# Trial notes: a nanobody against the PSD13 N-terminal domain

The target is the PSD13 N-terminal domain-containing protein from the nematode order Rhabditida. PSD13 is a subunit of the regulatory particle of the proteasome. The binder is a nanobody, a single antibody domain that reads its target mainly through three loops, CDR1, CDR2 and CDR3.

Target sequence: MSERVEAYLAKNKKAAKGDVADIWLKFEQLYARKLWHQLTQEIRSAQANPAFTASLNQKEFYDGFISEFEHRINALQLVEIALPIAKFIFEKDKEAAYEFLAKIEKTVSKDKTT

Starting nanobody: EVQLLESGGGLVQPGGSLRLSCAASGRITDDLSMGWFRQAPGKGREFVATIRWWNGRTYYGDSVKGRFTISRDNSKNTAYLQMNSLRAEDTAVYYCAASQKFFYPYYEPEVYDYWGQGTQVTVSS

The predicted pose of the binder on its target:
Amino acid sequence: MSERVEAYLAKNKKAAKGDVADIWLKFEQLYARKLWHQLTQEIRSAQANPAFTASLNQKEFYDGFISEFEHRINALQLVEIALPIAKFIFEKDKEAAYEFLAKIEKTVSKDKTT
Amino acid sequence: EVQLLESGGGLVQPGGSLRLSCAASGRITDDLSMGWFRQAPGKGREFVATIRWWNGRTYYGDSVKGRFTISRDNSKNTAYLQMNSLRAEDTAVYYCAASQKFFYPYYEPEVYDYWGQGTQVTVSS
Repeated sequence: MSERVEAYLAKNKKAAKGDVADIWLKFEQLYARKLWHQLTQEIRSAQANPAFTASLNQKEFYDGFISEFEHRINALQLVEIALPIAKFIFEKDKEAAYEFLAKIEKTVSKDKTT
Repeated sequence: EVQLLESGGGLVQPGGSLRLSCAASGRITDDLSMGWFRQAPGKGREFVATIRWWNGRTYYGDSVKGRFTISRDNSKNTAYLQMNSLRAEDTAVYYCAASQKFFYPYYEPEVYDYWGQGTQVTVSS
């Protein structure tokens, strides 16, 4: 497990309260066990949860966590968790959102199967 | 982890050219950005140039734009800084830097996680 990912997850778990702390704990457990499909599903569920997204730094969420395992999941899974990130970023930084979507599109084009 | 191996540098007359190289090894991903910062004696660290790995897009500091060119060789995971029309003001220690952060990595040194040891570039008569 990457030392950077461990630190990112621990920081967010420590800062979180109640149900959000449980979400971060679940991310940590699934990541450590390399259960990528289940992890993706938990991230999608968390992204629909306003308590989770209200304080989330979307750019750090991608850079500190998703980027470390994005090549372990298929194109559909990656798109499903990347689109909410782009949507939240778009409201404050349209150029960054467009560049991110272009990078995700290139990444999934390299994915030879789905 | 990414390790950076720097080469190049040295003494050159004003108007001359040098090329710096920085080879990356370890975990290289499409989120990588590689570039250079420089630090002159008694001054802060200044952004010089960076290149994004996934699309090859380049960014330059205002003081070097038009004179320096950053490029890459994907087969060697190496970035190059071609420095032309050198001036005395370009004298500094040049640090290769790399970041795994996709969002806005280019002009802030805090975004860069990996650093070379630095190489001296001296522009003098």

Residues are numbered sequentially along each chain. Structures and outcomes alike are computed, not measured: each effect comes from comparing the modelled interface before and after a change.

In the starting model, the nanobody lies across a mostly helical face of the target. CDR3 supplies the greasy center. Binder Phe103 packs among target Lys59, Tyr62, Asp63, Ile89, Ala96 and Phe100, while its neighbor Phe102 covers Tyr62, Glu99, Phe100 and Lys103. CDR2 adds Trp54 against Ala102, Lys103 and Lys106, and Arg52 in a salt bridge with Glu99. In CDR1, Arg27 pairs with Glu68, Asp30 with Lys110, and Asp31 with Lys103. At the edges of CDR3, Lys101 packs on Asp63 and Asp113 pairs with Arg4. The template is always the best design so far, and each trial changes that design.

## Trial 1: Phe102Glu

Phe102 sits in CDR3, with its ring on target Tyr62, Glu99, Phe100 and Lys103 and its backbone hydrogen-bonded to Asp63. The replacement puts a shorter, negatively charged side chain there.

Phe102Glu probably impairs binding severely, and the template stays as it is. The model no longer settles on a reliable placement for the binder. A likely reason is that a charged group cannot replace the ring's greasy packing, and it would also bring negative charge near Glu99 and Asp63.

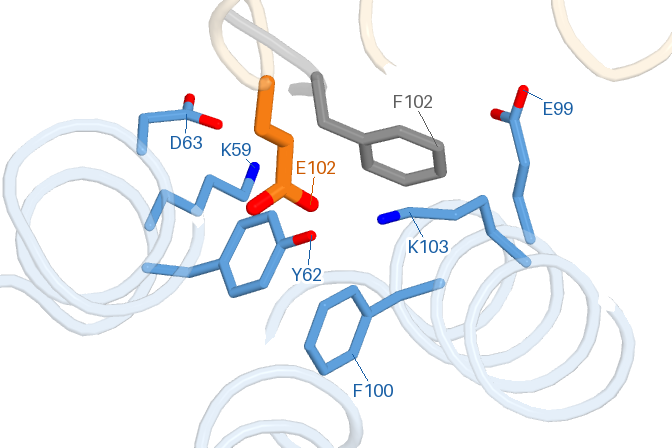
Phe102Glu laid onto the earlier design's pose, with the old side chain gray, the new one orange and target residues Lys59, Tyr62, Asp63, Glu99, Phe100 and Lys103 blue. Each close-up shows one of several predicted models, with close polar atoms joined by dashes; the text counts only contacts that most of the models share.

## Trial 2: Tyr104His

Tyr104 follows the two phenylalanines in CDR3 but has no steady contact with the target. The replacement swaps its phenol ring for the smaller, more polar ring of histidine.

Once Tyr104His is in the sequence, affinity is expected to be higher, and the change enters the template. His104 only grazes target Asp63, and Trp54 loses its packing on Lys106. These contacts do not account for the gain.

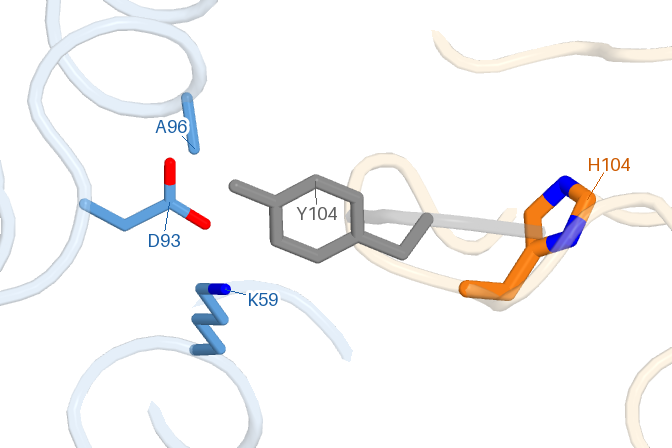
Tyr104His, with target residues Lys59, Asp93 and Ala96.

## Trial 3: Trp54Phe

Trp54, in CDR2, now packs on target Glu99, Ala102 and Lys103, with a backbone hydrogen bond to Lys106. The replacement keeps an aromatic side chain but makes it smaller.

If Trp54Phe is made, binding to the target is likely to be comparable, so the template keeps tryptophan. Phe54 holds the same contacts and also packs on Lys106. The likely reason for the small effect is that either ring can cover this patch.

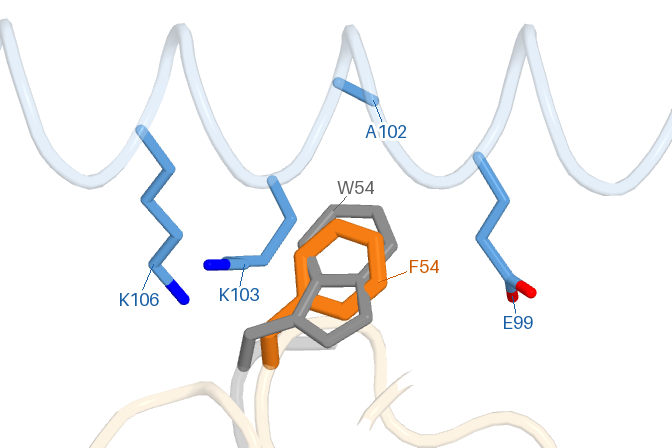
Trp54Phe, with target residues Glu99, Ala102, Lys103 and Lys106.

## Trial 4: Asp30Ser and Trp54Arg

Two replacements come together. Asp30, in CDR1, forms a salt bridge with target Lys110 and becomes a small, neutral serine. Trp54, with the contacts just described, becomes a positively charged arginine.

With Asp30Ser and Trp54Arg in place, binding to the target is predicted to be much weaker than for the template, which remains unchanged. Neither new side chain holds a steady contact, and the CDR1 contacts of Arg27 with Glu68 and Asp31 with Tyr62 vanish too. Arginine probably sits poorly beside Lys103 and Lys106, which share its charge, but this trial cannot divide the blame.

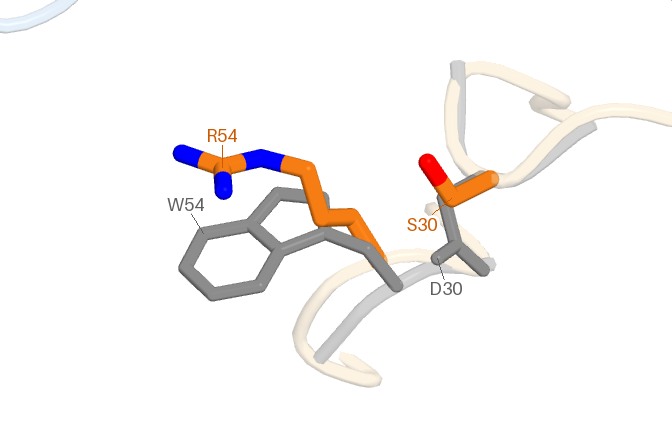
Trp54Arg and Asp30Ser, with the old binder laid onto the new pose and no target residue close enough to be drawn.

## Trial 5: Asp31Asn and Tyr59Asn

Asp31, in CDR1, packs on and hydrogen-bonds to target Tyr62 and forms a salt bridge with Lys103, yet lies near the like-charged Glu70. It becomes asparagine, similar in size but neutral. Tyr59, in CDR2, has no steady target contact and also becomes asparagine.

Asp31Asn with Tyr59Asn, compared with the template, is predicted to enhance affinity for the target. Both changes are carried forward. Asn31 keeps Tyr62 and exchanges the salt bridge for a hydrogen bond to Lys103, while Asn59 still touches nothing steadily. Relief from the repulsion near Glu70 may help, though the pair was not separated.

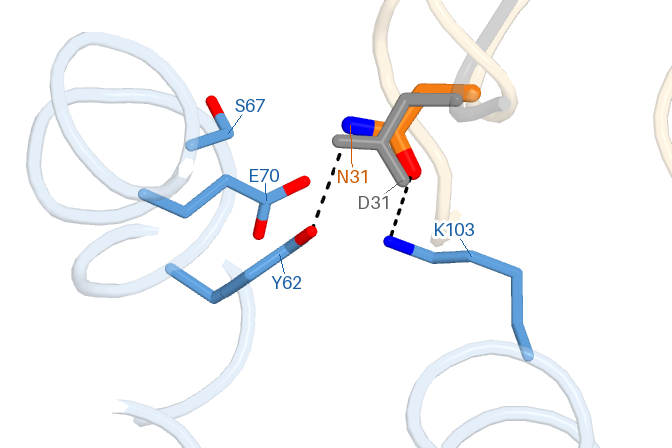
Asp31Asn, with target residues Tyr62, Ser67, Glu70 and Lys103.

## Trial 6: Trp54Glu

In the new template, Trp54 packs on target Glu99, Ala102, Lys103 and Lys106 and keeps its backbone hydrogen bond to Lys106. The replacement trades the ring for a negative charge among those lysines.

Trp54Glu probably impairs binding, and tryptophan stays. Glu54 does gain a salt bridge with Lys106, but it loses its contacts with Glu99, Ala102 and Lys103. One new charge pair apparently does not repay the lost aromatic surface.

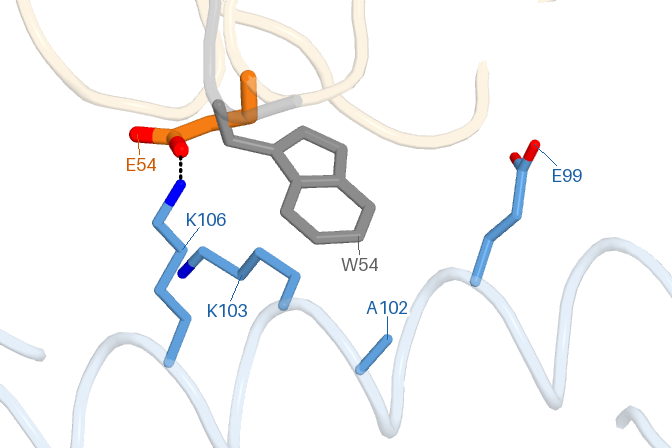
Trp54Glu, with target residues Glu99, Ala102, Lys103 and Lys106.

## Trial 7: Asp30Glu and Phe103Met

Asp30, paired with target Lys110, becomes the longer glutamate with the same charge. Phe103, buried among Lys59, Tyr62, Asp63, Ile89, Ala96 and Phe100, becomes methionine, which is greasy but flexible and not aromatic.

Once Asp30Glu and Phe103Met are in the sequence, affinity is expected to be lower; the template is retained. Glu30 preserves the salt bridge, and Met103 keeps most of its neighbors but loses Ala96. Poorer filling by methionine is a plausible cause, although the two effects remain entangled.

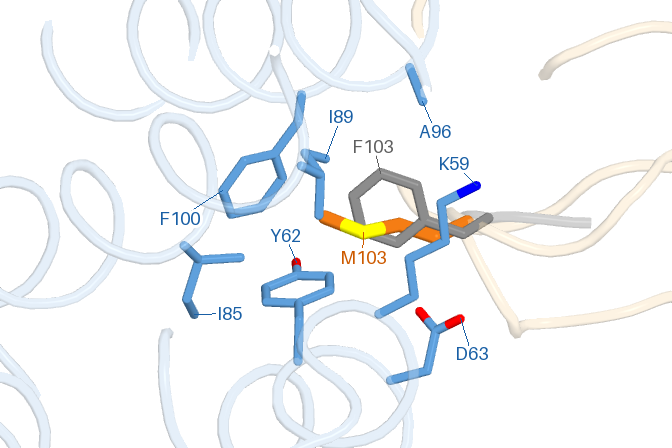
Phe103Met, with target residues Lys59, Tyr62, Asp63, Ile85, Ile89, Ala96 and Phe100.

## Trial 8: Asp30Ser

Here Asp30Ser is made alone, again removing the charge that pairs with target Lys110.

If Asp30Ser is made, binding to the target is likely to be comparable, and the template keeps aspartate. Ser30 gives up the salt bridge but forms a hydrogen bond to Lys103, which may compensate. The result also hints that Trp54Arg did most of the damage in the earlier pair, although the template has changed since then.

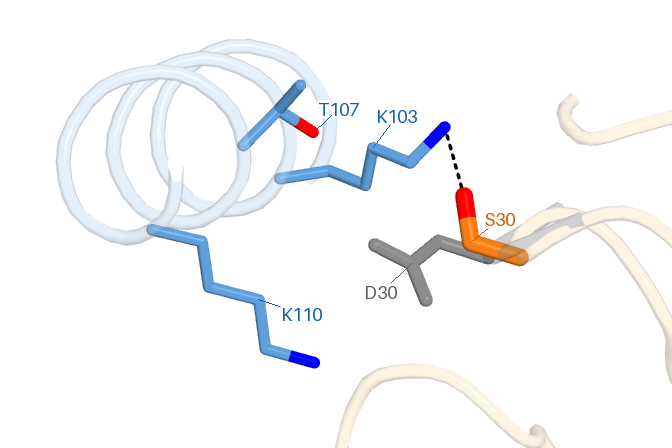
Asp30Ser, with target residues Lys103, Thr107 and Lys110.

## Trial 9: Trp54Phe

This replacement returns, now in a template that carries Asn31 and Asn59. Trp54 still packs on target Glu99, Ala102, Lys103 and Lys106, with its backbone bonded to Lys106.

With Trp54Phe in place, binding to the target is predicted to be stronger than for the template, so phenylalanine is adopted. Phe54 reproduces every contact of the tryptophan. Nearby, Arg52 now packs on Glu99 and Asn55 forms a hydrogen bond with it. The smaller ring may give these neighbors more room.

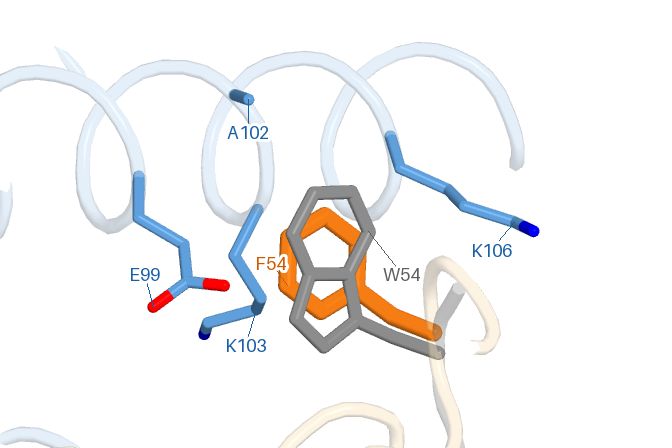
Trp54Phe in the later template, with target residues Glu99, Ala102, Lys103 and Lys106.

## Trial 10: Phe102His

Phe102 still packs on target Tyr62, Glu99, Phe100 and Lys103, with its backbone bonded to Asp63. Histidine keeps a ring, but a smaller and more polar one.

Phe102His, compared with the template, is predicted to reduce affinity for the target sharply, and phenylalanine stays. The binder again has no trustworthy placement. As with glutamate here, the likely trouble is lost greasy surface; an aromatic ring alone does not seem to suffice.

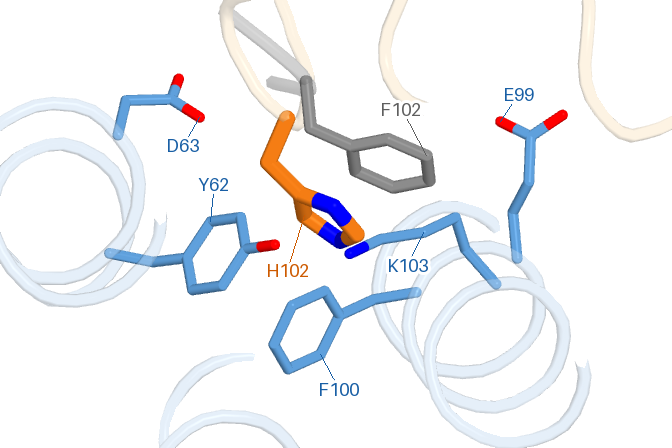
Phe102His laid onto the earlier design's pose, with target residues Tyr62, Asp63, Glu99, Phe100 and Lys103.

## Trial 11: Asp30Trp

In the current template, Asp30 packs on target Lys103, hydrogen-bonds to Thr107 and pairs with Lys110. The replacement installs a very large, neutral aromatic side chain.

Asp30Trp probably impairs binding severely and is not kept. The modelled complex loses its defined arrangement. Since neutral serine was tolerated here, bulk is a likelier culprit than the missing charge.

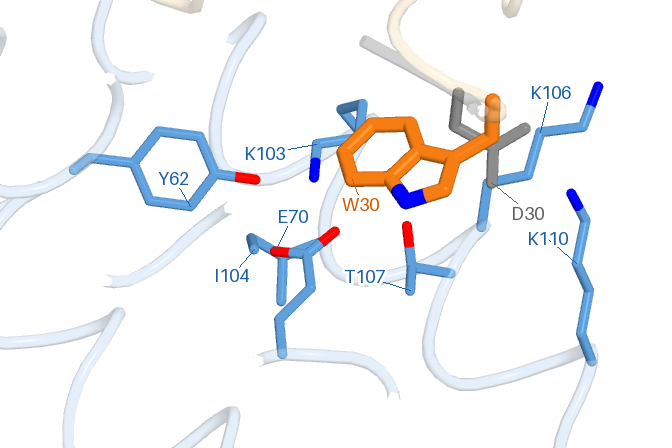
Asp30Trp laid onto the earlier design's pose, with target residues Tyr62, Glu70, Lys103, Ile104, Lys106, Thr107 and Lys110.

## Trial 12: Arg52Lys

Arg52, in CDR2, packs on target Glu99 and forms a salt bridge with it. Lysine keeps the positive charge but has a smaller charged end.

Once Arg52Lys is in the sequence, affinity is expected to be much lower, so arginine remains. No dependable pose emerges. Positive charge alone is apparently not enough; arginine's broader head group may hold Glu99 better, though so large a loss is not fully explained.

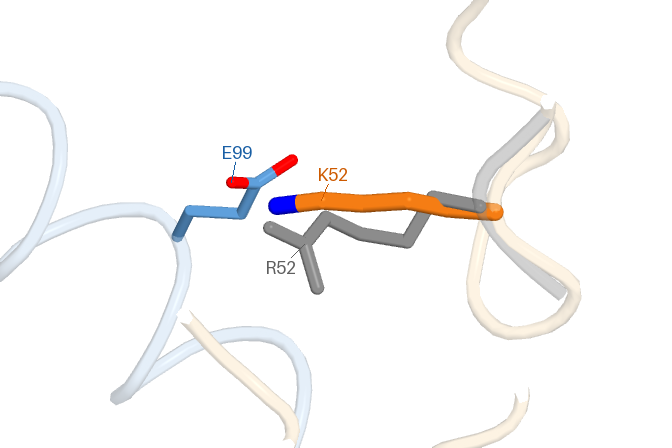
Arg52Lys laid onto the earlier design's pose, with target residue Glu99.

## Trial 13: Asn31His and Arg57Gln

Asn31 packs on target Tyr62 and hydrogen-bonds to both Tyr62 and Lys103; it becomes the bulkier histidine. Arg57, in CDR2, forms salt bridges with Glu95 and Glu99; it becomes neutral glutamine.

If Asn31His and Arg57Gln are made, binding to the target is likely to be far poorer, and neither is carried forward. The model cannot place this binder with confidence. Losing the charge that faces two glutamates is a reasonable suspect, but histidine could contribute equally.

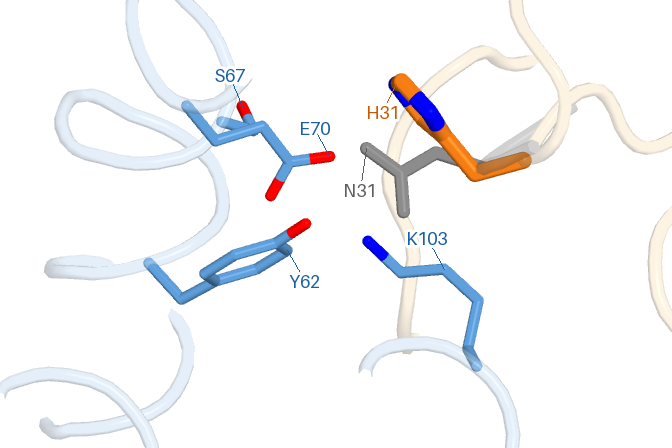
Asn31His laid onto the earlier design's pose, with target residues Tyr62, Ser67, Glu70 and Lys103.

## Trial 14: Arg52His

Arg52 is again the site, with its packing and salt bridge on target Glu99. Histidine is shorter and carries at most a weak positive charge.

With Arg52His in place, binding to the target is predicted to be much weaker than for the template, which stands. His52 has no steady contact. Packing also disappears between Asp30 and Lys103, Asn31 and Tyr62, and Phe54 and Glu99, while Tyr114 gains a hydrogen bond to Arg4. Loss of the grip on Glu99 probably matters most.

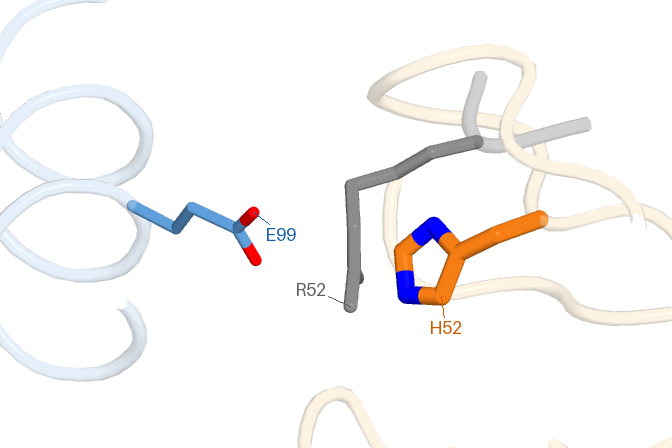
Arg52His, with target residue Glu99.

## Trial 15: Asn55Gln

Asn55, in CDR2, hydrogen-bonds to target Glu99. Glutamine has the same amide group on a longer side chain.

Asn55Gln, compared with the template, is predicted to reduce affinity for the target, and asparagine is retained. Gln55 has only a marginal contact with Glu99. Arg52 and Phe54 stop packing on that same residue, and Asp30 stops packing on Lys103. The extra length probably spoils a close fit.

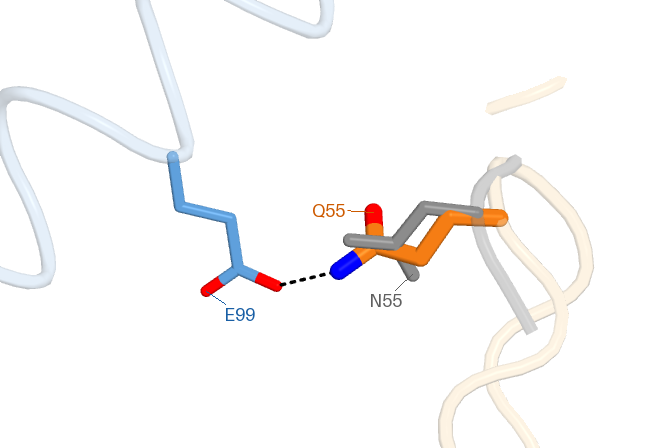
Asn55Gln, with target residue Glu99.

## Trial 16: Arg52Tyr

At Arg52, the replacement now offers a large, neutral aromatic side chain to target Glu99, in place of the salt bridge and packing.

Arg52Tyr probably impairs binding, and the template does not change. Tyr52 makes only glancing contact with Glu99, and Asn55 loses its hydrogen bond there. Tyrosine has bulk but no positive charge to answer the glutamate, a likely reason for the loss.

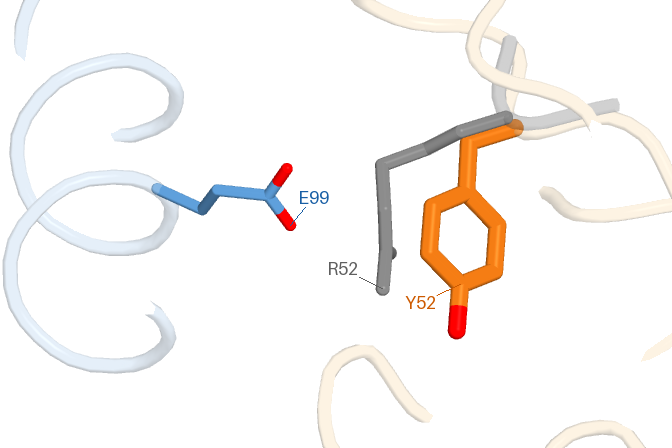
Arg52Tyr, with target residue Glu99.

## Trial 17: Asp30Tyr and His104Ile

Asp30, with its contacts to target Lys103, Thr107 and Lys110, becomes the large aromatic tyrosine. His104, which merely grazes Asp63, becomes greasy isoleucine.

Once Asp30Tyr and His104Ile are in the sequence, affinity is expected to be much lower, and both are dropped. The binder's position becomes uncertain. Bulk at position 30 is a fair suspect, given the tryptophan result, but the part played by isoleucine is unknown.

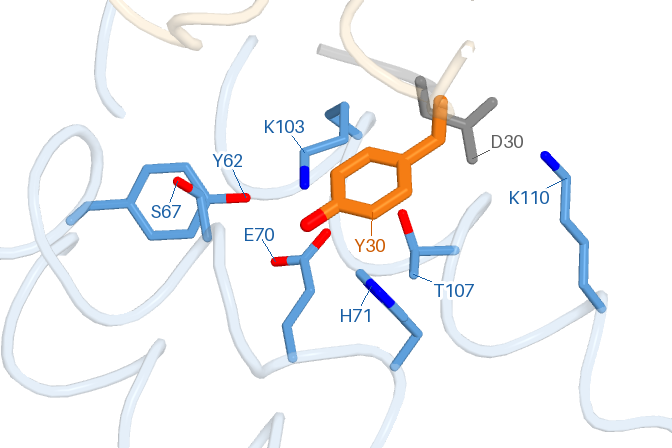
Asp30Tyr laid onto the earlier design's pose, with target residues Tyr62, Ser67, Glu70, His71, Lys103, Thr107 and Lys110.

## Trial 18: Phe103Ile

Phe103 still fills the pocket formed by target Lys59, Tyr62, Asp63, Ile89, Ala96 and Phe100, with a backbone hydrogen bond to Asp63. Isoleucine is greasy but smaller, and it has no ring.

If Phe103Ile is made, binding to the target is likely to be far poorer, so phenylalanine stays. No reliable pose remains. Greasiness alone seems insufficient; the likely need is for the size and flat shape of the aromatic ring.

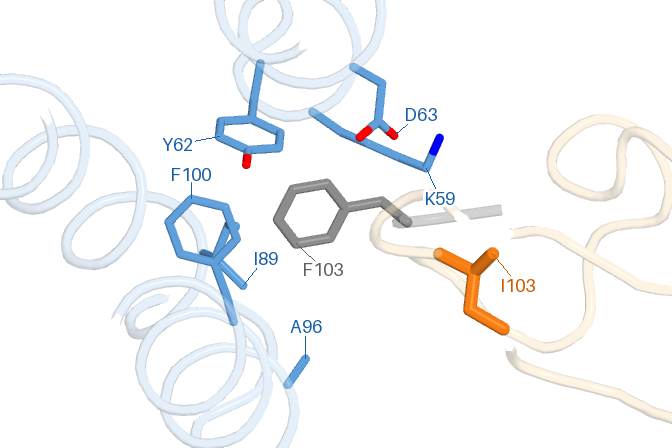
Phe103Ile, with target residues Lys59, Tyr62, Asp63, Ile89, Ala96 and Phe100.

## The final design

The best design carries Tyr104His, Asp31Asn, Tyr59Asn and Trp54Phe. It is predicted to bind far better than the starting nanobody, with moderate confidence in its modelled interface.

Final nanobody: EVQLLESGGGLVQPGGSLRLSCAASGRITDNLSMGWFRQAPGKGREFVATIRWFNGRTNYGDSVKGRFTISRDNSKNTAYLQMNSLRAEDTAVYYCAASQKFFHPYYEPEVYDYWGQGTQVTVSS

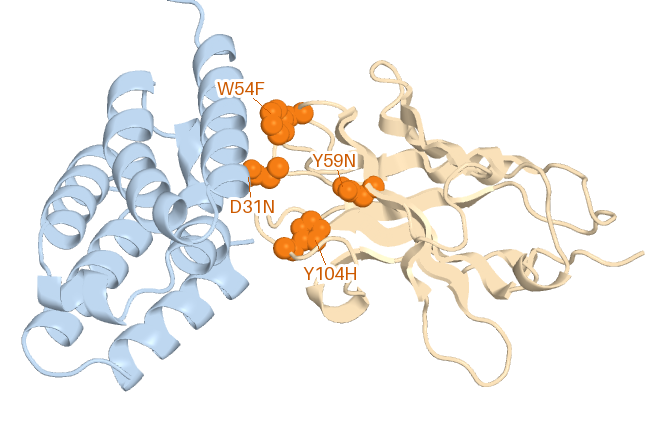
The whole final complex, with the target pale blue, the binder pale orange and the side chains that differ from the start shown as orange spheres.

## What this target wants from a binder

The predictions favor a greasy aromatic center framed by well-matched charges. Binder positions 102 and 103 carry that center, and both favor phenylalanine. At 102, glutamate and histidine each fare far worse. At 103, isoleucine does too, while methionine appears only in a losing pair. Position 54 favors an aromatic ring over target Ala102, Lys103 and Lys106: phenylalanine matches or beats tryptophan depending on the template, glutamate does worse, and arginine appears only in a losing pair.

Around target Glu99, the predictions favor arginine at 52, since lysine, histidine and tyrosine all lose ground, and asparagine rather than glutamine at 55. Arginine at 57 also faces Glu95 and Glu99 and is best kept, though its replacement was tried only alongside another.

Position 30 favors something small near target Lys103 and Lys110. Aspartate and serine are comparable there, whereas tryptophan is very costly and tyrosine fails in company with another change. At 31, near both Lys103 and Glu70, neutral asparagine looks promising, but its gain is shared with Tyr59Asn. Histidine at 104 is favored over tyrosine for reasons the contacts leave open.

The main things to avoid are polar or charged side chains in the phenylalanine center, bulk at position 30, and any weakening of the arginine that meets Glu99.